A threonine in a helical stretch lay at the heart of the site, between a few exposed helix side chains and the edge of a sheet rich in charged residues. It belonged to the target, a DUF4286 domain-containing protein from Planctomycetota, and the binder was a helical miniprotein of 63 residues. Every structure and binding outcome here came from a model, and none was measured.

Target sequence: MGIDGLHLDPGDDRHRNTKCRIRRLMTYRYTVRAFFEHEGVADEWVRWLQEGHCREVLDGGARSAEILEIEDVENGFEVRYDFPDKAGFERYERTHAPSLREEGLARFPTERGITYERACGCVIHVEG

Starting binder sequence: DFEEELRELARRPDFSDYMLQEAAERYMKENGLGPEERRAFRKEFFPIQKRVAAERREREARQ

Here is the predicted structure of the unmutated complex.
């Protein structure tokens, strides 16, 4: 039985001096833009998101999912997923995203005429 | 040559269609393409990707 500093560990004092960056506690937004060669494929993709895939991302820890059609871009769509914080998104990426990505690629392989542009970051201000 | 890069990716034993998506995304970012240039790139990318995918299927069918 080893001596364990759990009860008298100076770590209790260190917890009072947390260096939590405010941005790591902010909503973390994952954005996916998709651009399609064919309108029919785009319609199918949007329906797939609406009928289940967005729910699966929510089950993975996102608190909201929004789909918008991009103005002045032929067959262009943007999906916004908000996570409670960056750690939540990172957990989603480890535990849910791989299988969801595999399902999406099986249904919508790149040869069907699709490109993506992805971005993520903290929401550092909300007005309203 | 971007098409040759995609062909090389498609020959890898660990190839995934996701790698083609990432390659396209990286190309547009590394070359600083604006919105109109990205639109033009996509028009070129779609036929290239189809050719690469077809070549991969032919190779797999022979194995």
């Amino acid at each position: 039985m080893g001596i364990d500093g759990l009860h008298l560990d100076p770590g209790d004092d260190r917890h009072r001096n947390t260096k939590c960056r405010i941005r790591r506690l902010m909503t973390y937004r994952y954005t996916v833009r998709a651009f399609f060669e064919h309108e029919g494929v785009a319609d199918e993709w949007v329906r797939w998101l609406q009928e289940g895939h967005c729910r699966e991302v929510l089950d993975g820890g996102a608190r909201s999912a929004e789909i918008l059609e991009i103005e002045d871009v032929e067959n262009g769509f943007e999906v916004r997923y908000d996570f409670p914080d960056k750690a939540g998104f990172e957990r989603y990426e480890r535990t849910h995203a791989p299988s969801l990505r595999e399902e999406g690629l099986a249904r919508f392989p790149t040869e069907r005429g699709i490109t993506y542009e992805r971005a993520c970051g903290c929401v550092i201000h909300v007005e309203g | 040559d971007f098409e040759e890069e995609l062909r090389e990716l498609a020959r890898r034993p660990d190839f995934s269609d996701y790698m083609l998506q990432e390659a396209a995304e990286r190309y547009m970012k590394e070359n600083g393409l604006g919105p109109e240039e990205r639109r033009a790139f996509r028009k070129e990318f779609f036929p290239i990707q189809k050719r690469v995918a077809a070549e991969r299927r032919e190779r797999e069918a022979r194995q």

That threonine was the target's Thr110. The binder's second helix reached it with Asp17 and Gln21, and its third with Phe45 and Gln49. Both helices also met the target's strand running from Ile114 to Arg118. The starting binder served as the first working design.

The first candidate, K50Y, changed a lysine on the binder's third helix that formed a salt bridge with the target's Glu37. The predicted effect on binding was strongly negative. The model could not place the variant with confidence, so its contacts were unknown. Tyrosine probably failed to replace the charge pairing, and its rigid ring may have fitted poorly.

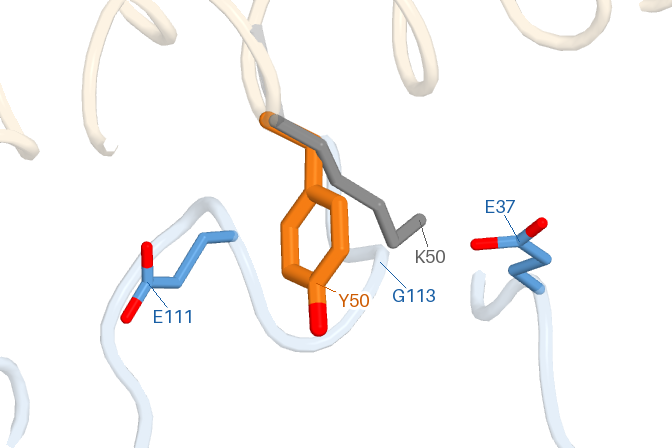
K50Y laid onto the earlier pose near the target's Glu37, Glu111 and Gly113, with the old side chain gray, the new one orange and target residues blue. These views use one predicted model apiece and draw its polar contacts as dashes; the discussion ignores those that don't recur across predictions.

K50N put a small amide in place of the same lysine and its bridge to Glu37. For this variant, the interface was predicted to bind worse, though the drop was smaller than with tyrosine. Again no reliable pose emerged. Both replacements were neutral, suggesting that the positive charge mattered here.

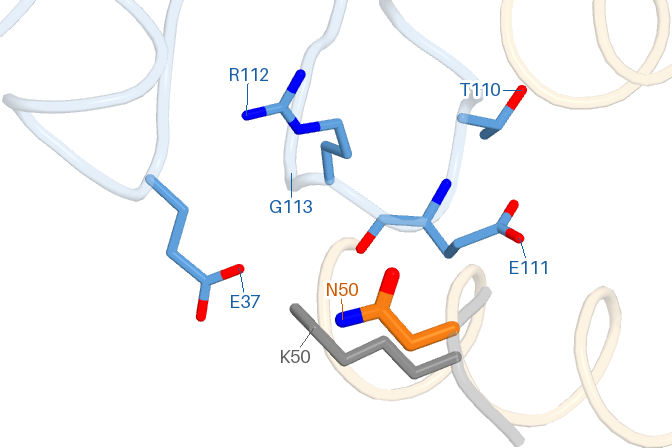
K50N with the target's Glu37 and Thr110 through Gly113.

E25R turned to the binder's second helix. Glu25 lay against the target's Tyr116, Glu117 and Arg118, forming a hydrogen bond to that arginine's backbone and a salt bridge with its side chain. With the change in place, the binder was expected to hold the target far more loosely than the working design did. Its position was uncertain, but a positive charge facing Arg118 would plausibly have been repelled.

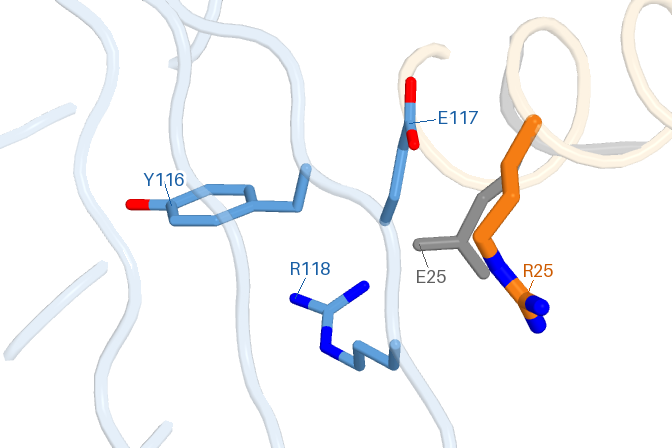
E25R laid onto the earlier pose beside the target's Tyr116, Glu117 and Arg118.

E25K offered that strand a lysine instead of the glutamate. Its computed effect was also highly unfavorable, and the model settled on no trustworthy arrangement. Since two differently shaped cations fared alike, their charge was the likely problem.

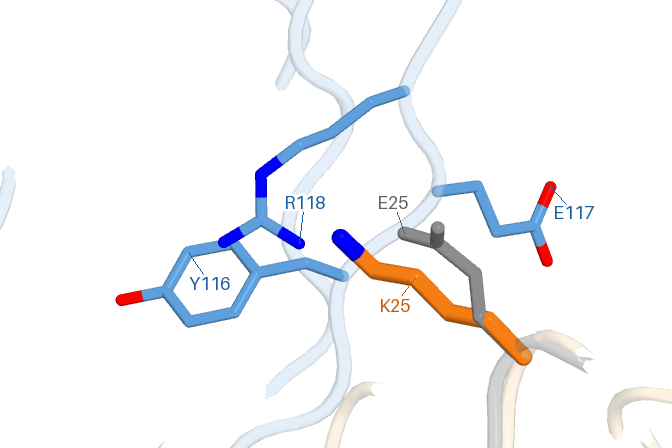
E25K laid onto the earlier pose beside the target's Tyr116, Glu117 and Arg118.

E25S shortened the same glutamate to a neutral serine. In predicted binding, this was a step backward from the working design, though a milder one than the charge reversals. No dependable pose was found. Serine would have avoided repulsion from Arg118, but was probably too small to cover the strand.

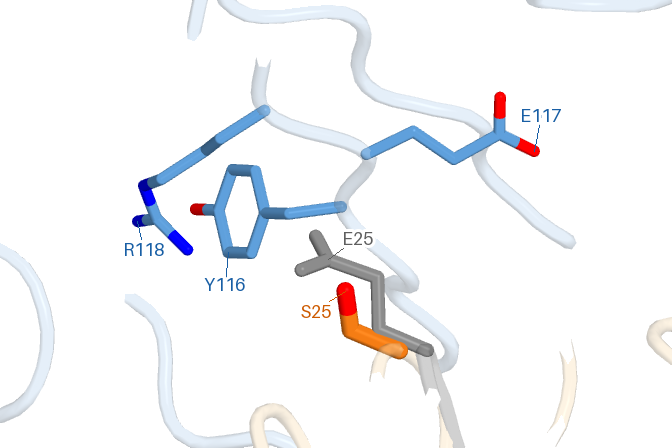
E25S with the target's Tyr116, Glu117 and Arg118.

F46M changed a phenylalanine on the binder's third helix that rested on the target's Glu37, Gly113, Ile114 and Thr115. The modelled effect on binding was sharply negative, and the complex could not be confidently assembled. Glycine leaves backbone exposed for a flat ring to lie on, and a flexible methionine presumably covered that surface less well.

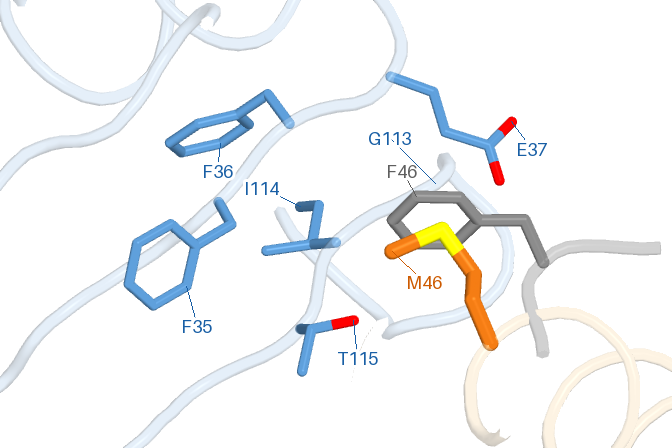
F46M with the target's Phe35 through Glu37 and Gly113 through Thr115.

P47G replaced the next binder residue, a proline in the third helix with no lasting target contact. For this variant, the interface was predicted to bind better, and it became the working design. Gly47 also stayed clear of the target, but the binder's Met28 now leaned on the target's Glu117. Proline tends to kink a helix, so removing it may have let the binder settle differently, though the contacts did not establish this.

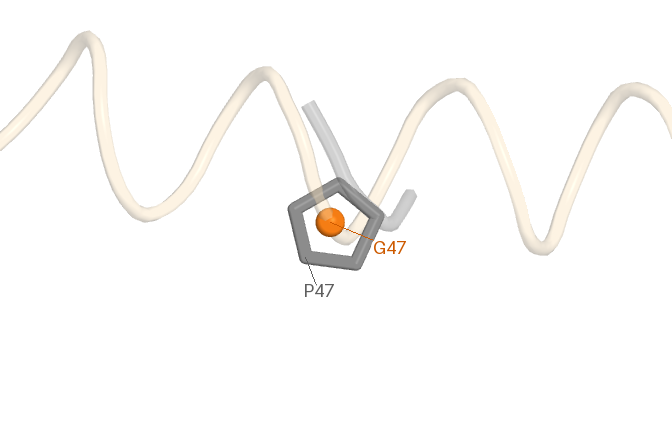
P47G, with no target residue close enough to be drawn.

A53S added a hydroxyl to a binder alanine, farther along that helix, that only grazed the target's Glu111. With this change, the binder was expected to hold the target about as before, and Ala53 was retained. Serine sat more fully against Glu111, but a small polar contact at the margin probably offered little over contact with water.

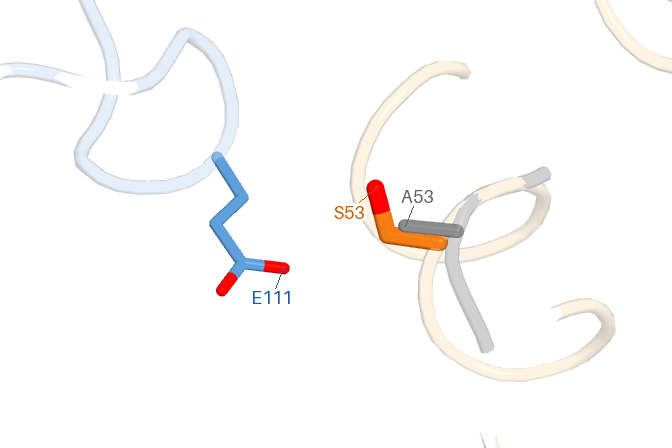
A53S beside the target's Glu111.

D17H altered a residue on the binder's second helix. Asp17 nestled against the target's Pro109 and Thr110, hydrogen bonding to both the backbone and side chain of the threonine. The computed effect was very unfavorable. Histidine merely brushed Thr110 and Glu111. Elsewhere, the binder's Gln21 lost its hydrogen bond to Thr110, its Phe45 left that residue, and its Arg57 lost a salt bridge with Glu111. The small carboxylate had apparently anchored this whole region.

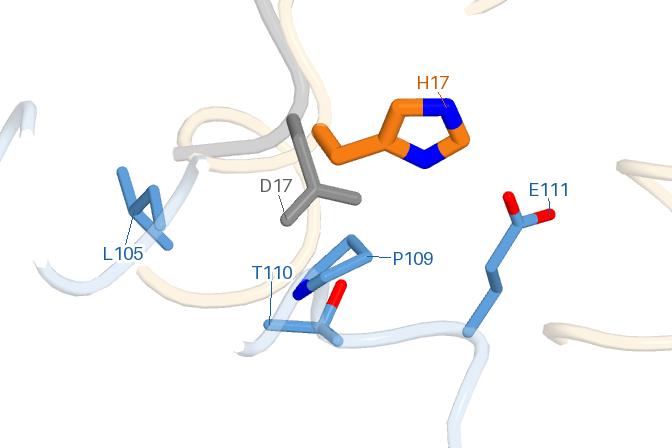
D17H with the target's Leu105, Pro109, Thr110 and Glu111.

R42P changed an arginine on the binder's third helix that lay across the target's Phe35 and Thr115 and paired with its Glu117. In predicted binding, it fell far behind the working design, and no credible pose remained. Proline removed the charge and the long side chain while probably disturbing the helix, and these costs could not be separated.

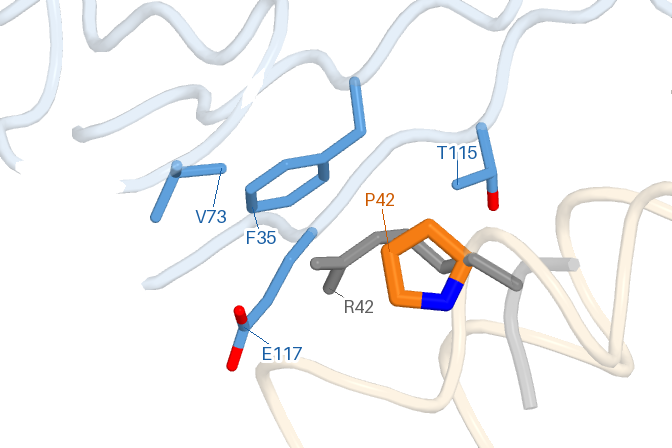
R42P with the target's Phe35, Val73, Thr115 and Glu117.

D17T returned to the binder aspartate that gripped Thr110, substituting a residue of similar size. The predicted effect was strongly negative. Threonine made only glancing contact with the target's Leu105 and Pro109 through Glu111. The binder's Gln49 gained a hydrogen bond to Thr110, but Gln21, Phe45 and Arg57 suffered the same losses as with histidine. Small size and polarity were seemingly insufficient without the carboxylate.

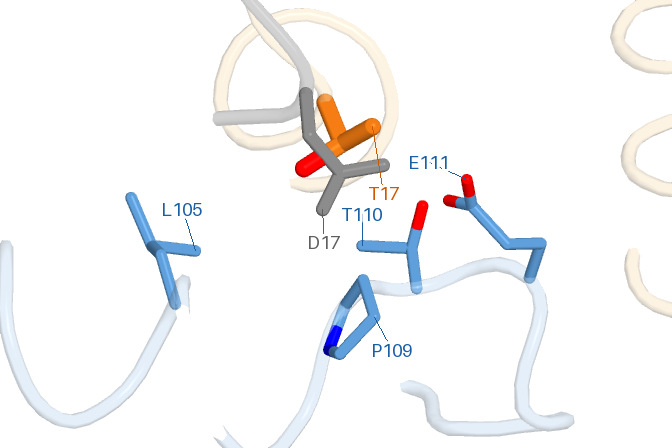
D17T with the target's Leu105, Pro109, Thr110 and Glu111.

D17W exchanged that aspartate and its hydrogen bonds for a large aromatic ring. For this variant, the interface was modelled as binding far worse, with no clear placement on the target. Tryptophan could not have accepted hydrogen bonds as aspartate did, and its bulk may have added crowding.

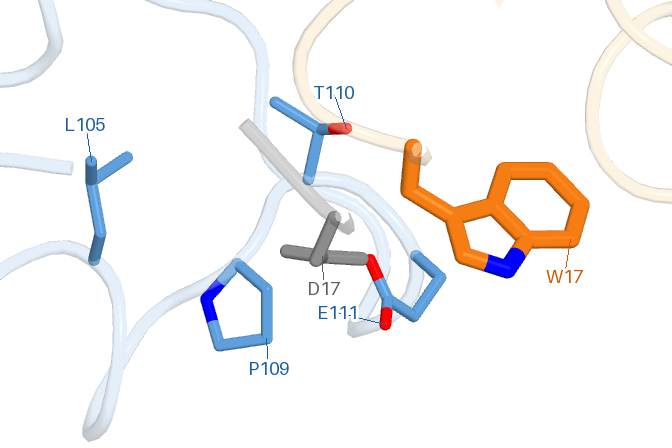
D17W with the target's Leu105, Pro109, Thr110 and Glu111.

A24G removed a methyl group from the binder's second helix, where Ala24 had no consistent contact with the target. With this change, the binder was predicted to hold the target much more tightly, and it became the working design, retaining P47G. Gly24 made no steady contact either. However, the binder's Tyr18 reached the target's Arg118, and its Gln49 left Glu111 and hydrogen bonded to the backbone of Ile114. Thr110 lost its hydrogen bond from Gln21 and its contact with Phe45. Glycine usually destabilizes helices, but here it may have allowed a better seating. These mixed shifts did not explain the size of the gain.

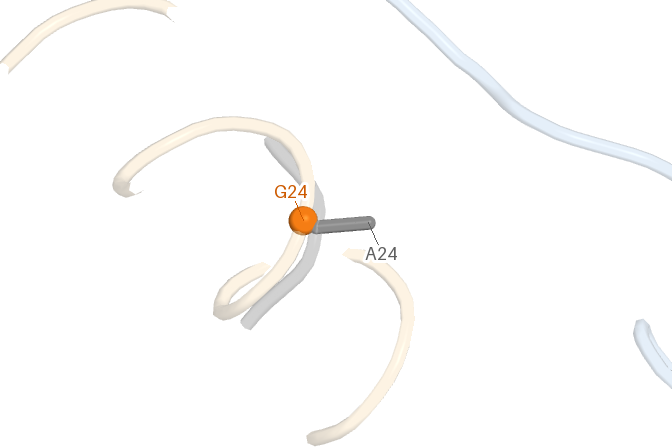
A24G, with no target residue close enough to be drawn.

E25I put a branched hydrocarbon in place of the binder glutamate that lay along the strand and bonded to Arg118. Its computed effect was essentially null, and Glu25 stayed. Isoleucine still covered the target's Tyr116, Glu117 and Arg118, but made neither polar bond, and the binder's Met28 slipped off Glu117. At least in this updated design, nonpolar packing could apparently stand in for the salt bridge. Together with the serine, arginine and lysine results, this suggested a need for sufficient bulk without positive charge.

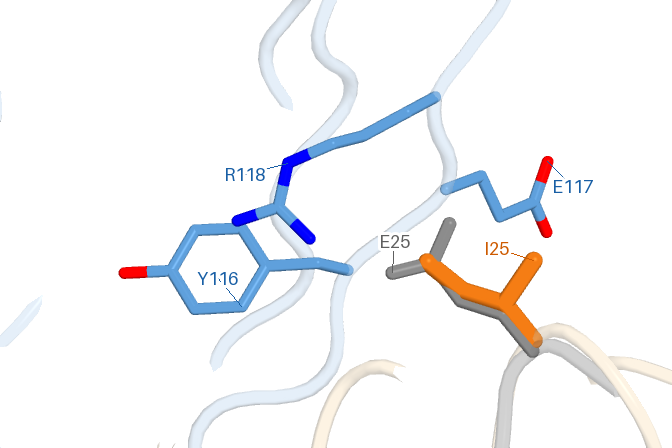
E25I with the target's Tyr116, Glu117 and Arg118.

Q49S shortened a glutamine on the binder's third helix that touched the target's Thr110 and hydrogen bonded to the backbone of Ile114. In predicted binding, it improved on the working design and was carried forward. Serine kept the Thr110 contact but gave up the hydrogen bond. The binder's Phe45 returned to Thr110, and its Asp17 packed against Pro109. The smaller side chain probably let its neighbors close in.

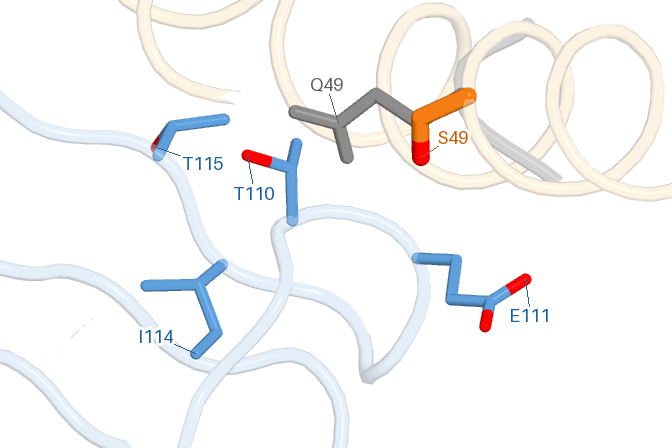
Q49S with the target's Thr110, Glu111, Ile114 and Thr115.

F46L replaced the binder's ring that now spanned the target's Phe36, Glu37 and Gly113 through Thr115. The modelled effect on binding was strongly negative. Leucine kept Glu37, Gly113 and Ile114 but missed Phe36 and Thr115. The binder's Gln21 traded a hydrogen bond to Arg118 for bonds to the backbones of Ile114 and Tyr116, and its Ser49 left Thr110. As with methionine, hydrophobicity alone seemed unable to replace a broad, flat ring.

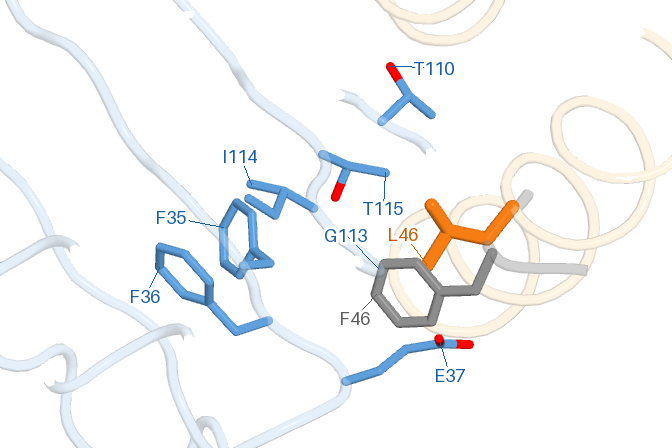
F46L with the target's Phe35 through Glu37, Thr110, and Gly113 through Thr115.

The best design overall combined P47G, A24G and Q49S. It was predicted to bind far better than the starting binder, with a confidently modelled interface.

Final binder sequence: DFEEELRELARRPDFSDYMLQEAGERYMKENGLGPEERRAFRKEFFGISKRVAAERREREARQ

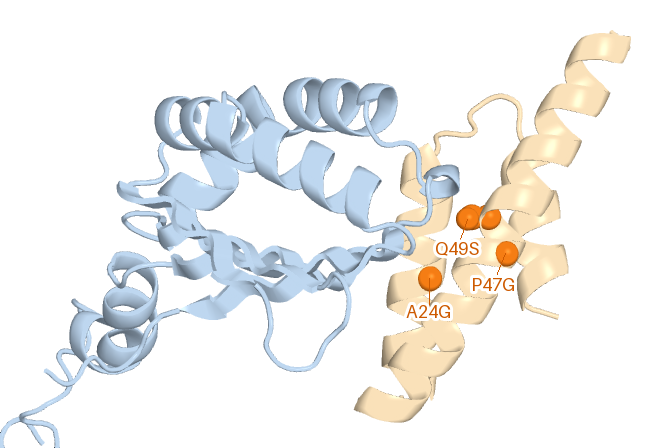
The final complex, with the target pale blue, the binder pale orange and the side chains that differ from the start shown as orange spheres.

The predictions favored a binder with aspartate at position 17 to hydrogen bond with the target's Thr110, and phenylalanine at 46 to cover the surface around Gly113. They favored lysine at 50 facing Glu37 and arginine at 42 facing Glu117, although only proline was tried at 42. Position 25, facing Arg118, accepted glutamate or isoleucine. The binder's Tyr18, Gln21, Met28, Arg38, Phe45 and Arg57 completed the interface but were never varied.

Around those anchors, the predictions favored small residues: serine at 49, and glycine at 24 and 47, both away from direct contact. Alanine and serine served about equally at 53. The things to avoid were a positive or very short side chain at 25, proline at 42, a nonaromatic substitute at 46, and loss of the charge at 17 or 50.